The target is a reactive intermediate/imine deaminase from Pseudomonadota, and the sequence shown may be one domain of the protein.

Target sequence: MTKQAIQTKAAPQAIGTYSQAIKTGDTVYLSGQIPLVPGSGELVAGDMRAQIARVFENLRAVATAAGGGLNDVVKLNVFLTDLGHFPLVNEVMAEYFGQPYPARAAVGVAALPKGAAVEMDAVLVLPKIRPKKKTKSKRKAKRRRR

The site centres on the end of a target helix, where Ala94, Glu95 and Tyr96 lead into a loop containing Phe97, Gly98, Gln99 and Tyr101. It also takes in Arg60, Asn71 and a C-terminal tail rich in lysine and arginine. No experiments were used here, so every structure and every effect on binding is a computational prediction.

The binder is a helical miniprotein of 86 residues, starting from this sequence: SEVERALRIILEALREFLRRARATGRFPGFVIEEAEEIAERIYEALEGDEEIMEEVYEEVMEELRQMPGLFVKEFERILEEVRRRQ

Backbone model:
């Protein structure tokens, strides 16, 4: 079983000795994400809700690059410098994840990189056969030429 | 037909969802994009024959069930409202 590094510019670039994700077989291990803006690498401005949403957007981008999506997440680990924000994580998760929701752990930590208030990592399991996706652009272009 | 009626109801509900979602800003951009794409596919399918409408109906129903939990909850409420007006 070999490991394949996953990389995308749609998520913050890996700036150290790690990959954004590693795929082995059908399983994808996502590196922890803090609320950095892709490109700039700065922590997103805004309240805790905006930071949690940024983390989910970063995880979504890496999951997409791996050939999946957030609905393929089977385990989500949540790290907070203040566990008082855990209920807000629940609220934002409903904006990003379909049911069934992933298995989850949440823990309080003393500190996170770059002074972040939240970090999450995830494990995905990709389906062996993905359902047929819609074909939108080709049909629209063909109809419009008529 | 029954599938045509179902698609029209779904389309109306999606357009109402989008109107509310844009007004409130409660949903991530990718949810808005998915709802818009589904609505467009339904609109186009309604110009096609029964076979196209049946295929799109099955695809759309599965895609809608896979949407984030907050979307599914809000969409089901809107869908019930639309059905009651029929």
């Amino acid at each position: 079983m070999t490991k394949q590094a996953i990389q995308t510019k749609a998520a913050p670039q890996a700036i150290g000795t790690y990959s954004q994700a590693i795929k082995t077989g059908d399983t994808v291990y996502l590196s922890g994400q803090i609320p950095l803006v892709p490109g700039s690498g700065e922590l997103v401005a805004g309240d805790m809700r905006a930071q949690i949403a940024r983390v989910f957007e970063n995880l979504r981008a890496v999951a997409t690059a791996a050939g999946g999506g957030l609905n393929d997440v089977v385990k989500l680990n949540v790290f907070l410098t203040d566990l008082g924000h855990f209920p807000l994580v629940n609220e934002v998760m409903a904006e990003y994840f379909g049911q069934p929701y992933p298995a989850r752990a949440a823990v309080g930590v003393a500190a996170l990189p770059k002074g972040a208030a939240v970090e999450m990592d995830a494990v995905l399991v990709l389906p062996k056969i993905r359902p047929k996706k819609k074909t939108k652009s080709k049909r629209k272009a063909k109809r419009r030429r008529r | 037909s029954e599938v045509e009626r179902a698609l029209r109801i779904i389309l109306e509900a999606l357009r109402e969802f989008l109107r509310r979602a844009r007004a409130t800003g409660r949903f991530p951009g990718f949810v808005i994009e998915e709802a818009e794409e589904i609505a467009e596919r339904i609109y186009e399918a309604l110009e096609g024959d029964e076979e196209i409408m049946e295929e799109v109906y099955e695809e759309v129903m599965e895609e809608l069930r896979q949407m984030p939990g907050l979307f599914v909850k809000e969409f089901e409420r809107i869908l019930e409202e639309v059905r009651r007006r029929q």

At the outset, binder Pro28 and Pro68 rest against target Glu95 and Tyr96, and binder Phe30 lies against Arg60 and Tyr96. The backbone of binder Gly69 and Leu70 hydrogen-bonds to the target backbone at the helix end. Substitutions always refer to the binder. Each mutant is made from, and compared with, the best design so far, called the template.

## Mutant 1

Does changing phenylalanine 30 to tyrosine and glutamate 55 to leucine make a better binder? No, the prediction is a far worse one.

In the template, the Phe30 ring lies against target Arg60 and Tyr96, while binder Glu55 has no lasting contact. Tyrosine adds a hydroxyl that needs room and a hydrogen-bond partner, and this patch may offer neither. The mutant cannot be placed reliably on the target, however, so neither substitution can be singled out.

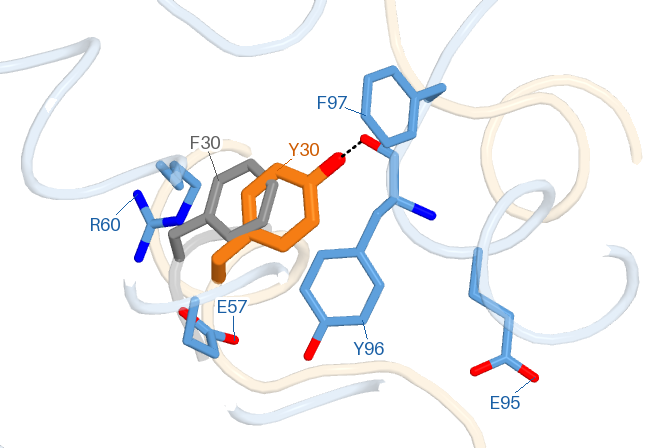
Phenylalanine 30 to tyrosine near target Arg60 and Tyr96, with the old side chain gray, the new one orange and target residues blue. Here and below, any dashes link polar atoms that lie close in one sampled model; the text counts only contacts that most of the models share.

## Mutant 2

Is predicted binding lower or higher after changing proline 28 to asparagine, phenylalanine 30 to tyrosine and glutamine 66 to asparagine? Much lower.

Both Pro28 and Phe30 sit against target Tyr96 in the template, and the backbone of binder Gln66 bonds to target Asn71. Making both ring positions more polar may weaken the cover over Tyr96, and losing proline may loosen its loop. With no dependable model of the complex, these remain inferences.

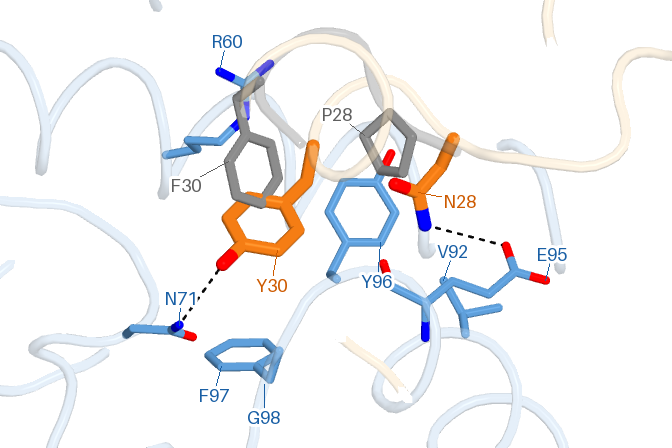
Proline 28 to asparagine and phenylalanine 30 to tyrosine, near target Arg60, Glu95 and Tyr96.

## Mutant 3

Are arginine 41 to lysine and glutamate 55 to tyrosine likely to harm binding? Yes, they are predicted to be very harmful.

Binder Arg41 lies against Lys134 of the target's tail, and lysine preserves its charge. Position 55 has no persistent partner in the template. Yet the mutant has no trustworthy binding position, a result the original contacts do not explain.

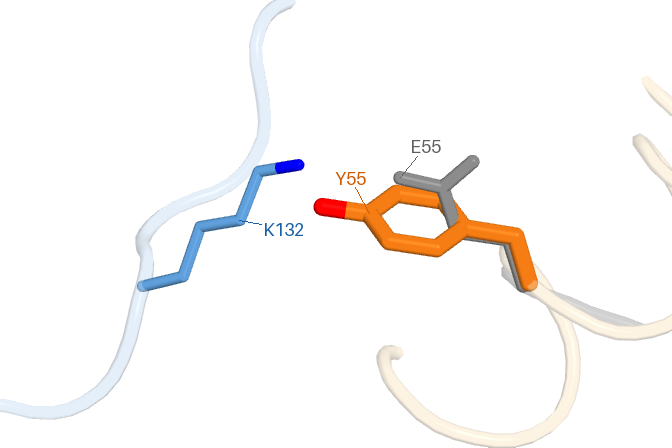
Glutamate 55 to tyrosine near target Lys132, with the mutant laid onto the template's pose.

## Mutant 4

Will phenylalanine 30 to leucine and glutamate 40 to leucine let the binder engage the target more strongly? No, much less strongly, according to the prediction.

Leucine keeps position 30 hydrophobic but lacks the flat aromatic face that Phe30 offers to target Arg60 and Tyr96. Binder Glu40 only grazes target Arg144, though replacing it removes a negative charge near the basic tail. Either loss could matter, and the modelled complex is too uncertain to tell.

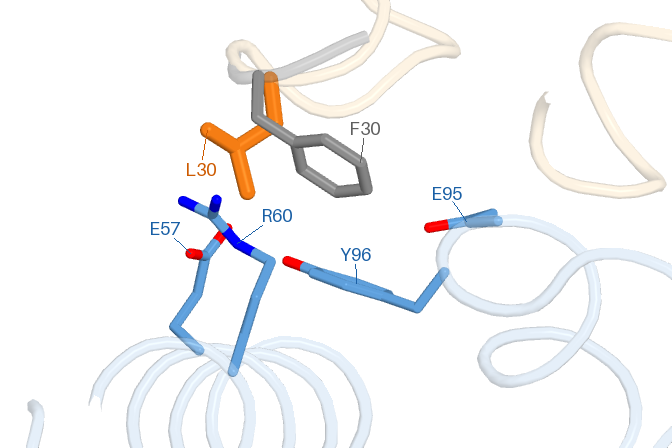
Phenylalanine 30 to leucine near target Arg60 and Tyr96, with the mutant overlaid on the template's pose.

## Mutant 5

Is the mutant with phenylalanine 30 to tyrosine and glutamate 47 to arginine worse at binding than the template? Yes, it is predicted to be far worse.

Binder Glu47 brushes target Arg143, so arginine there could bring like charges together. No reliable pose emerges, as with the earlier Tyr30 mutants. That repetition casts suspicion on tyrosine, although it has never been tried alone.

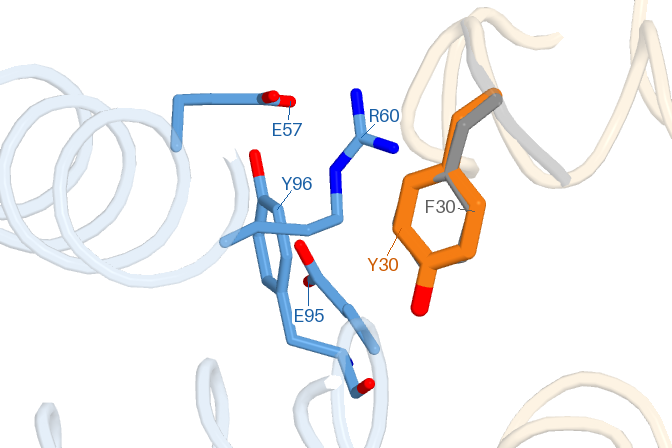
Phenylalanine 30 to tyrosine beside target Arg60 and Tyr96, with the mutant superimposed on the template's pose.

## Mutant 6

What is the predicted verdict on glutamate 37 to aspartate, proline 68 to glycine and glycine 69 to serine? Detrimental.

Ser69 keeps the backbone hydrogen bonds to target Ala94 and Phe97. Its side chain also lies against Ala94 and Tyr101 and hydrogen-bonds to Tyr101 and the Phe97 backbone. Gly68, however, merely skims the surface where proline rested on Glu95 and Tyr96, and Asp37 loses a faint contact with target Lys134. Losing proline's ring and rigidity may outweigh whatever serine adds.

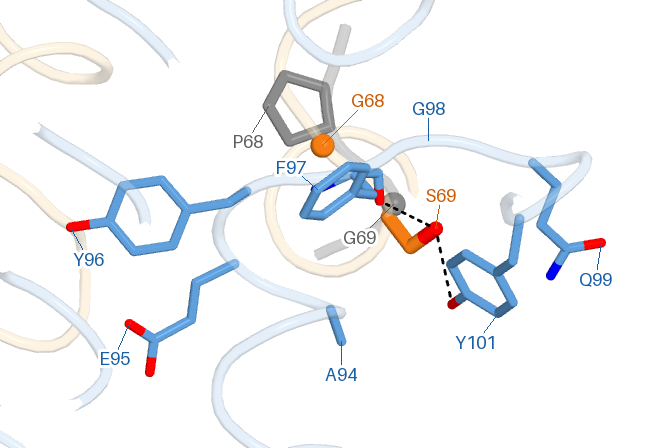
Glycine 69 to serine and proline 68 to glycine, beside target Ala94, Glu95, Tyr96, Phe97 and Tyr101.

## Mutant 7

Do arginine 26 to glutamine and arginine 41 to asparagine improve the binder? No, they are predicted to make it much worse.

Binder Arg26 lightly touches target Glu95, so glutamine may give up some charge attraction. Asparagine may be too short to reach target Lys134 as Arg41 does. The mutant cannot be positioned with confidence, which leaves the cause open. The starting design remains the template.

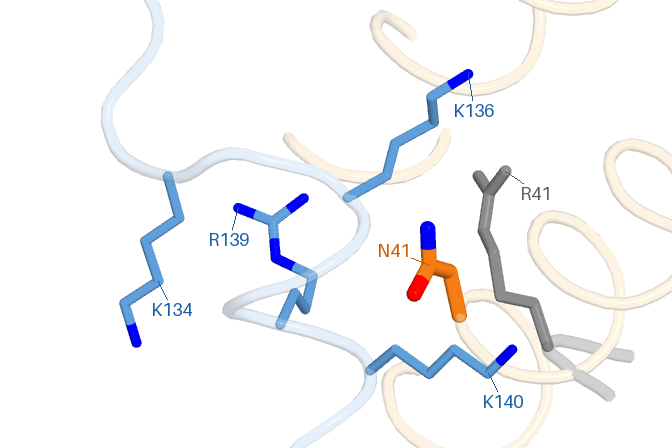
Arginine 41 to asparagine, with target Lys134, Lys136, Arg139 and Lys140.

## Mutant 8

Is computed binding lower or higher after glycine 48 to tyrosine and leucine 70 to threonine? Higher.

Thr70 retains leucine's backbone bond to target Ala94 and its contact with Ala94 and Glu95, while its hydroxyl adds a hydrogen bond to the Ala94 backbone. A small polar side chain plausibly suits a helix end, where backbone carbonyls lack partners. Tyr48 lays its ring against target Arg143, where glycine had no stable contact.

The binder also shifts, bringing its Asp49 against target Ser137 and its Ile52 against Thr135 and Lys136. The credit cannot be divided, and both substitutions pass into the new template.

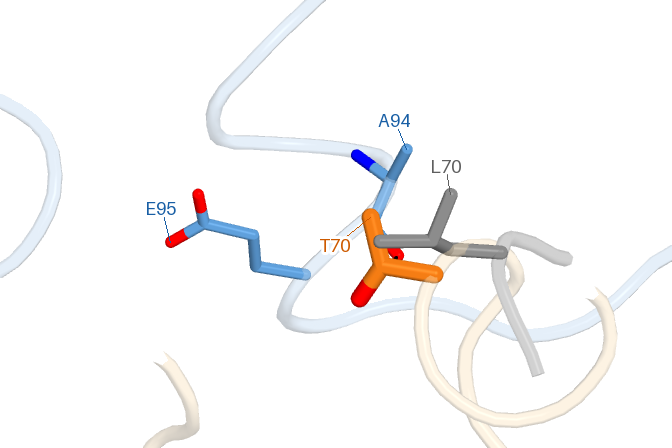
Leucine 70 to threonine beside target Ala94 and Glu95.

## Mutant 9

Are tyrosine 48 to methionine and glutamine 66 to asparagine likely to be harmful to binding? Yes, the prediction says so.

Met48 only brushes target Ala141, Lys142 and Arg144, giving up tyrosine's contact with Arg143. Binder Arg41 and Asp49 also lose their contacts with the tail. Since Asn66 keeps the backbone bond to target Asn71, the lost ring is the more visible explanation: an aromatic face can lie along an arginine in a way methionine cannot.

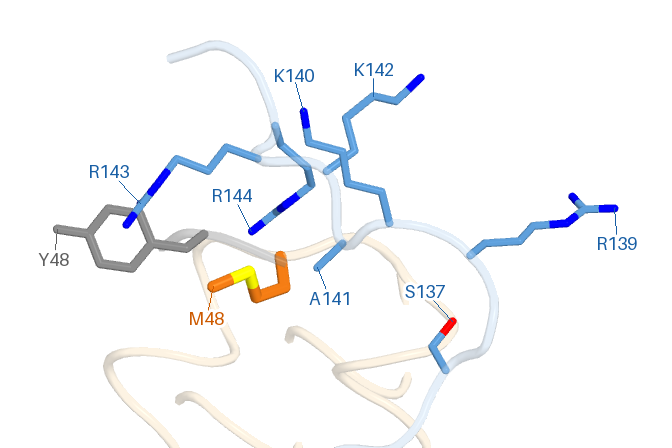
Tyrosine 48 to methionine, near target Ala141, Lys142, Arg143 and Arg144.

## Mutant 10

Will glutamate 4 to tryptophan and methionine 67 to arginine strengthen engagement of the target? No, it is expected to weaken.

In the template, binder Glu4 forms a salt bridge with target Arg144. Tryptophan cannot, and only grazes Arg144 and Arg146. Arg67 stays peripheral, as methionine was. Binder Glu55 and Glu59 gain salt bridges to target Lys134 and Arg139, while binder Arg41 and Asp49 lose their tail contacts. The new charge pairs apparently fail to repay the losses.

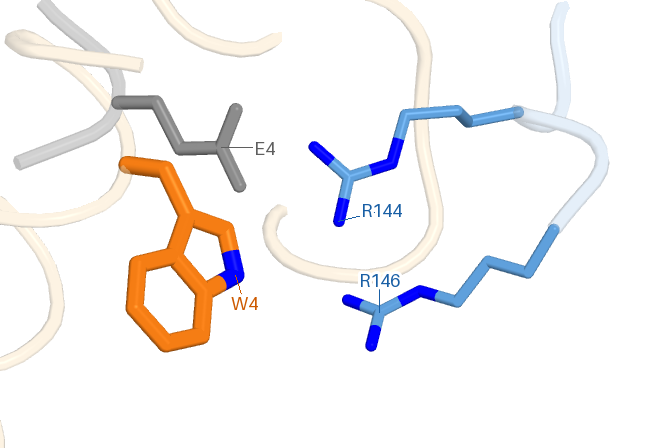
Glutamate 4 to tryptophan near target Arg144 and Arg146.

## Mutant 11

Does the mutant with proline 28 to arginine, glutamate 54 to arginine and glutamine 66 to arginine bind worse than the template? No, it is predicted to bind better.

Arg28 lies against target Glu95 and Tyr96 as proline did, and adds a salt bridge to Glu95 and a hydrogen bond to Tyr96. Its long chain and charged tip seem well matched to this acidic, aromatic pair. Arg66 keeps its backbone bond to target Asn71 and also bonds through its side chain to that residue's backbone. Arg54, like the glutamate before it, finds no regular partner.

The pose shifts: binder Arg41 gains contact with target Lys133 and eases its charge conflict with Lys134, while some other tail contacts disappear. No substitution is isolated, and all three carry forward.

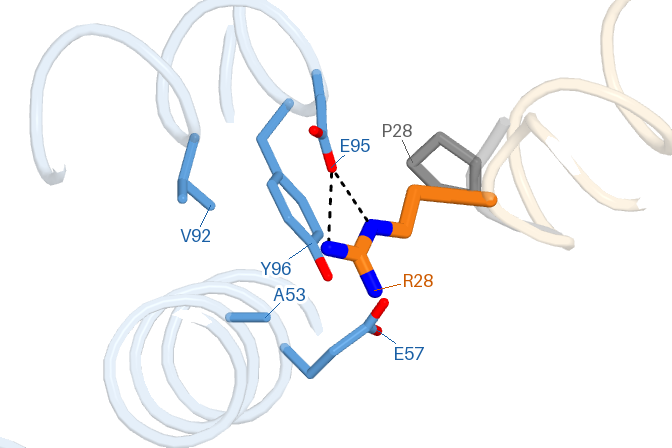
Proline 28 to arginine beside target Glu95 and Tyr96.

## Mutant 12

How does the prediction judge glycine 69 to threonine with glutamate 80 to alanine? Beneficial.

Thr69 preserves the backbone bonds to target Ala94 and Phe97, nestles against Ala94, and hydrogen-bonds to Tyr101 and the Phe97 backbone. Serine made these same hydrogen bonds in mutant 6, but this time binder Pro68 is intact. Position 80 has no sustained target contact before or after, so threonine is the likelier source of the gain. Both substitutions join the template.

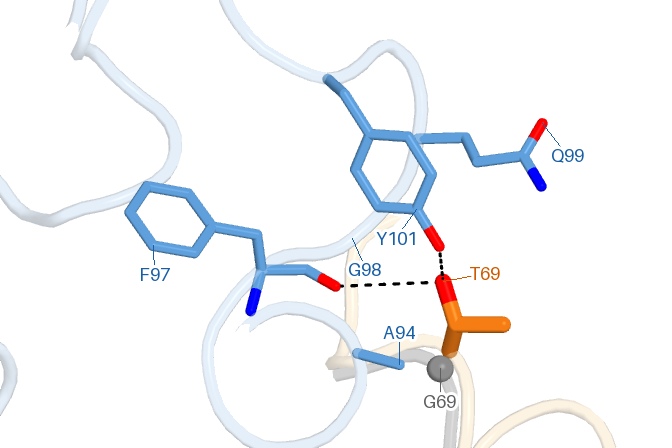
Glycine 69 to threonine among target Ala94, Phe97 and Tyr101.

## Mutant 13

Do phenylalanine 30 to glutamine, isoleucine 52 to glutamine and threonine 70 to aspartate give a better binder? No, a far worse one is predicted.

Gln30 still meets target Arg60 but loses Tyr96. Asp70 gives up threonine's side-chain bond to the Ala94 backbone and puts a negative charge near target Glu95. Gln52, like isoleucine, only skims the tail. Lost aromatic contact and charge repulsion may both contribute, despite a new contact between binder Tyr48 and target Lys138.

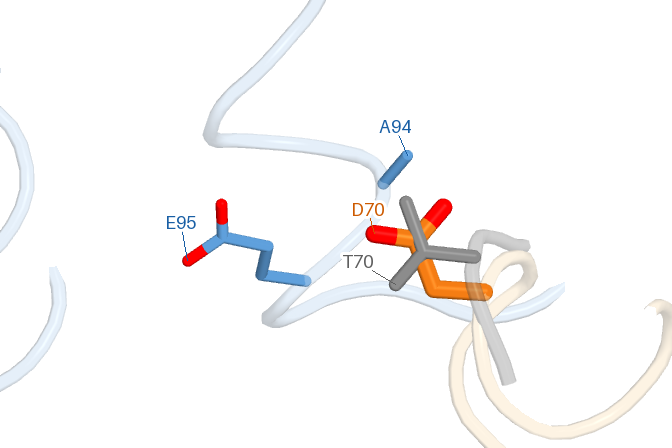
Threonine 70 to aspartate next to target Ala94 and Glu95.

## Mutant 14

Is modelled binding lower or higher after phenylalanine 30 to leucine and isoleucine 52 to glutamine? Lower.

Leu30 touches both target Arg60 and Tyr96, and Gln52 settles against target Lys140, so the contacts alone do not explain the decline. Leucine may fit less well than an aromatic ring, or glutamine may be less favorable within the binder's helix. The penalty is smaller than in mutant 13, which shares Gln52, pointing to Gln30, Asp70 or both for the extra damage there.

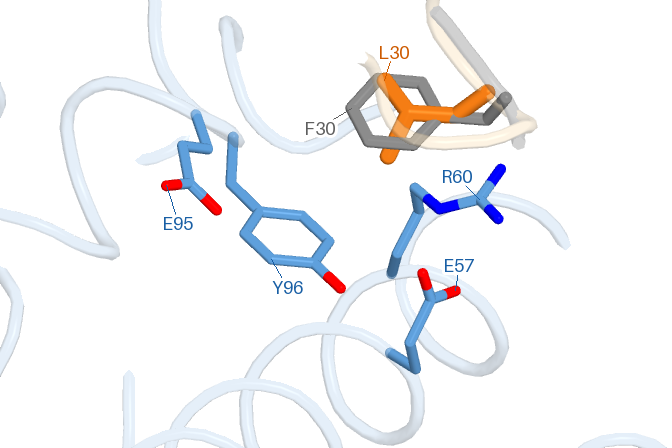
Phenylalanine 30 to leucine beside target Arg60 and Tyr96.

## Mutant 15

Should glutamate 47 to lysine and threonine 69 to lysine be expected to harm binding? Yes, they are predicted to.

Both positions keep their backbone hydrogen bonds. Lys69, however, loses the side-chain bonds to target Phe97 and Tyr101, probably because its polar group sits too far out. Lys47 brings positive charge close to target Arg143. A new backbone bond between binder Asp49 and target Lys142 does not appear to compensate.

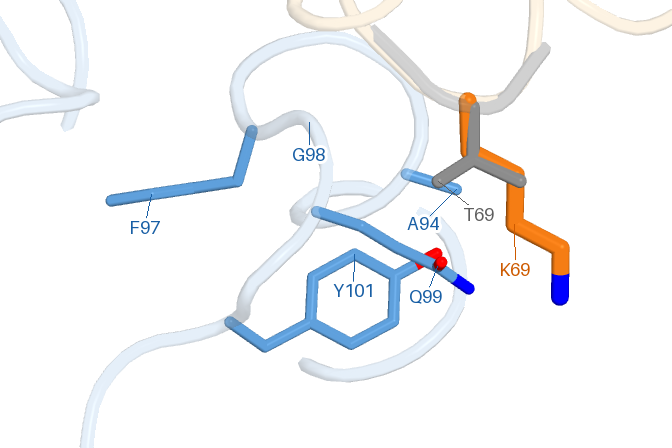
Threonine 69 to lysine near target Ala94, Phe97 and Tyr101.

## Mutant 16

Will arginine 28 to tyrosine, arginine 66 to asparagine and threonine 70 to leucine let the binder hold the target more strongly? No, the predicted hold is far weaker.

Tyr28 lies against target Ala53, Glu95 and Tyr96 and hydrogen-bonds to Glu95, but the salt bridge and the bond to Tyr96 are gone. Asn66 and Leu70 keep their backbone bonds while losing the side-chain bonds to the backbones of target Asn71 and Ala94. The broader contact at position 28 seems a poor exchange for these polar interactions.

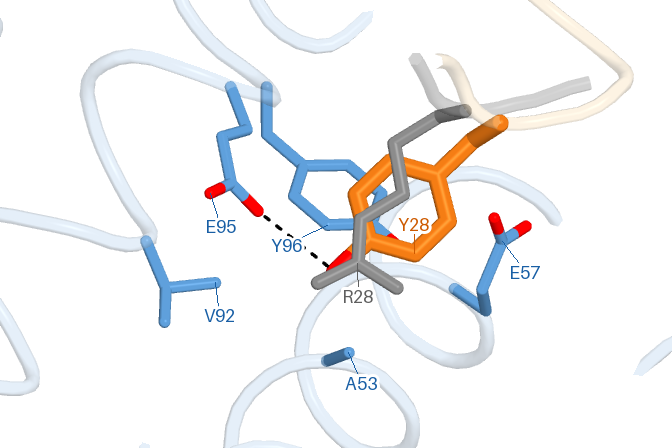
Arginine 28 to tyrosine, with target Ala53, Glu95 and Tyr96.

## What the predictions favor

The best design is mutant 12, which has a confidently modelled interface and is predicted to bind far better than the start. It carries the substitutions Arg28, Tyr48, Arg54, Arg66, Thr69, Thr70 and Ala80.

Final sequence: SEVERALRIILEALREFLRRARATGRFRGFVIEEAEEIAERIYEALEYDEEIMREVYEEVMEELRRMPTTFVKEFERILAEVRRRQ

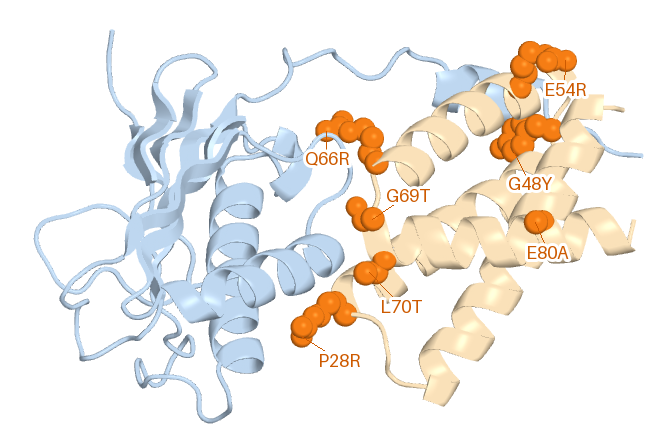
The final complex, with the target pale blue, the binder pale orange and the side chains that differ from the start as orange spheres.

Every mutant combines substitutions, so preferences at single positions are inferences. At the target's helix end and loop, from Ala94 to Tyr101, the predictions favor backbone pairing reinforced by small hydroxyl side chains, with threonine at binder positions 69 and 70. Around target Glu95 and Tyr96, they favor arginine at 28 for charge pairing, and phenylalanine at 30 and proline at 68 for close contact. Arginine at 66 reaches the backbone of target Asn71.

Along the basic tail, they favor an aromatic ring at binder position 48 against Arg143, glutamate at 4 to pair with Arg144, and backbone bonds to Arg144 from positions 46 to 48. Tail contacts vary between models and deserve more caution. Binder positions 54 and 80 show no direct role.

The predictions argue against replacing binder Phe30, putting glycine at 68, or giving up the hydroxyls at 69 and 70. They also discourage negative charge beside target Glu95 and positive charge beside target Arg143.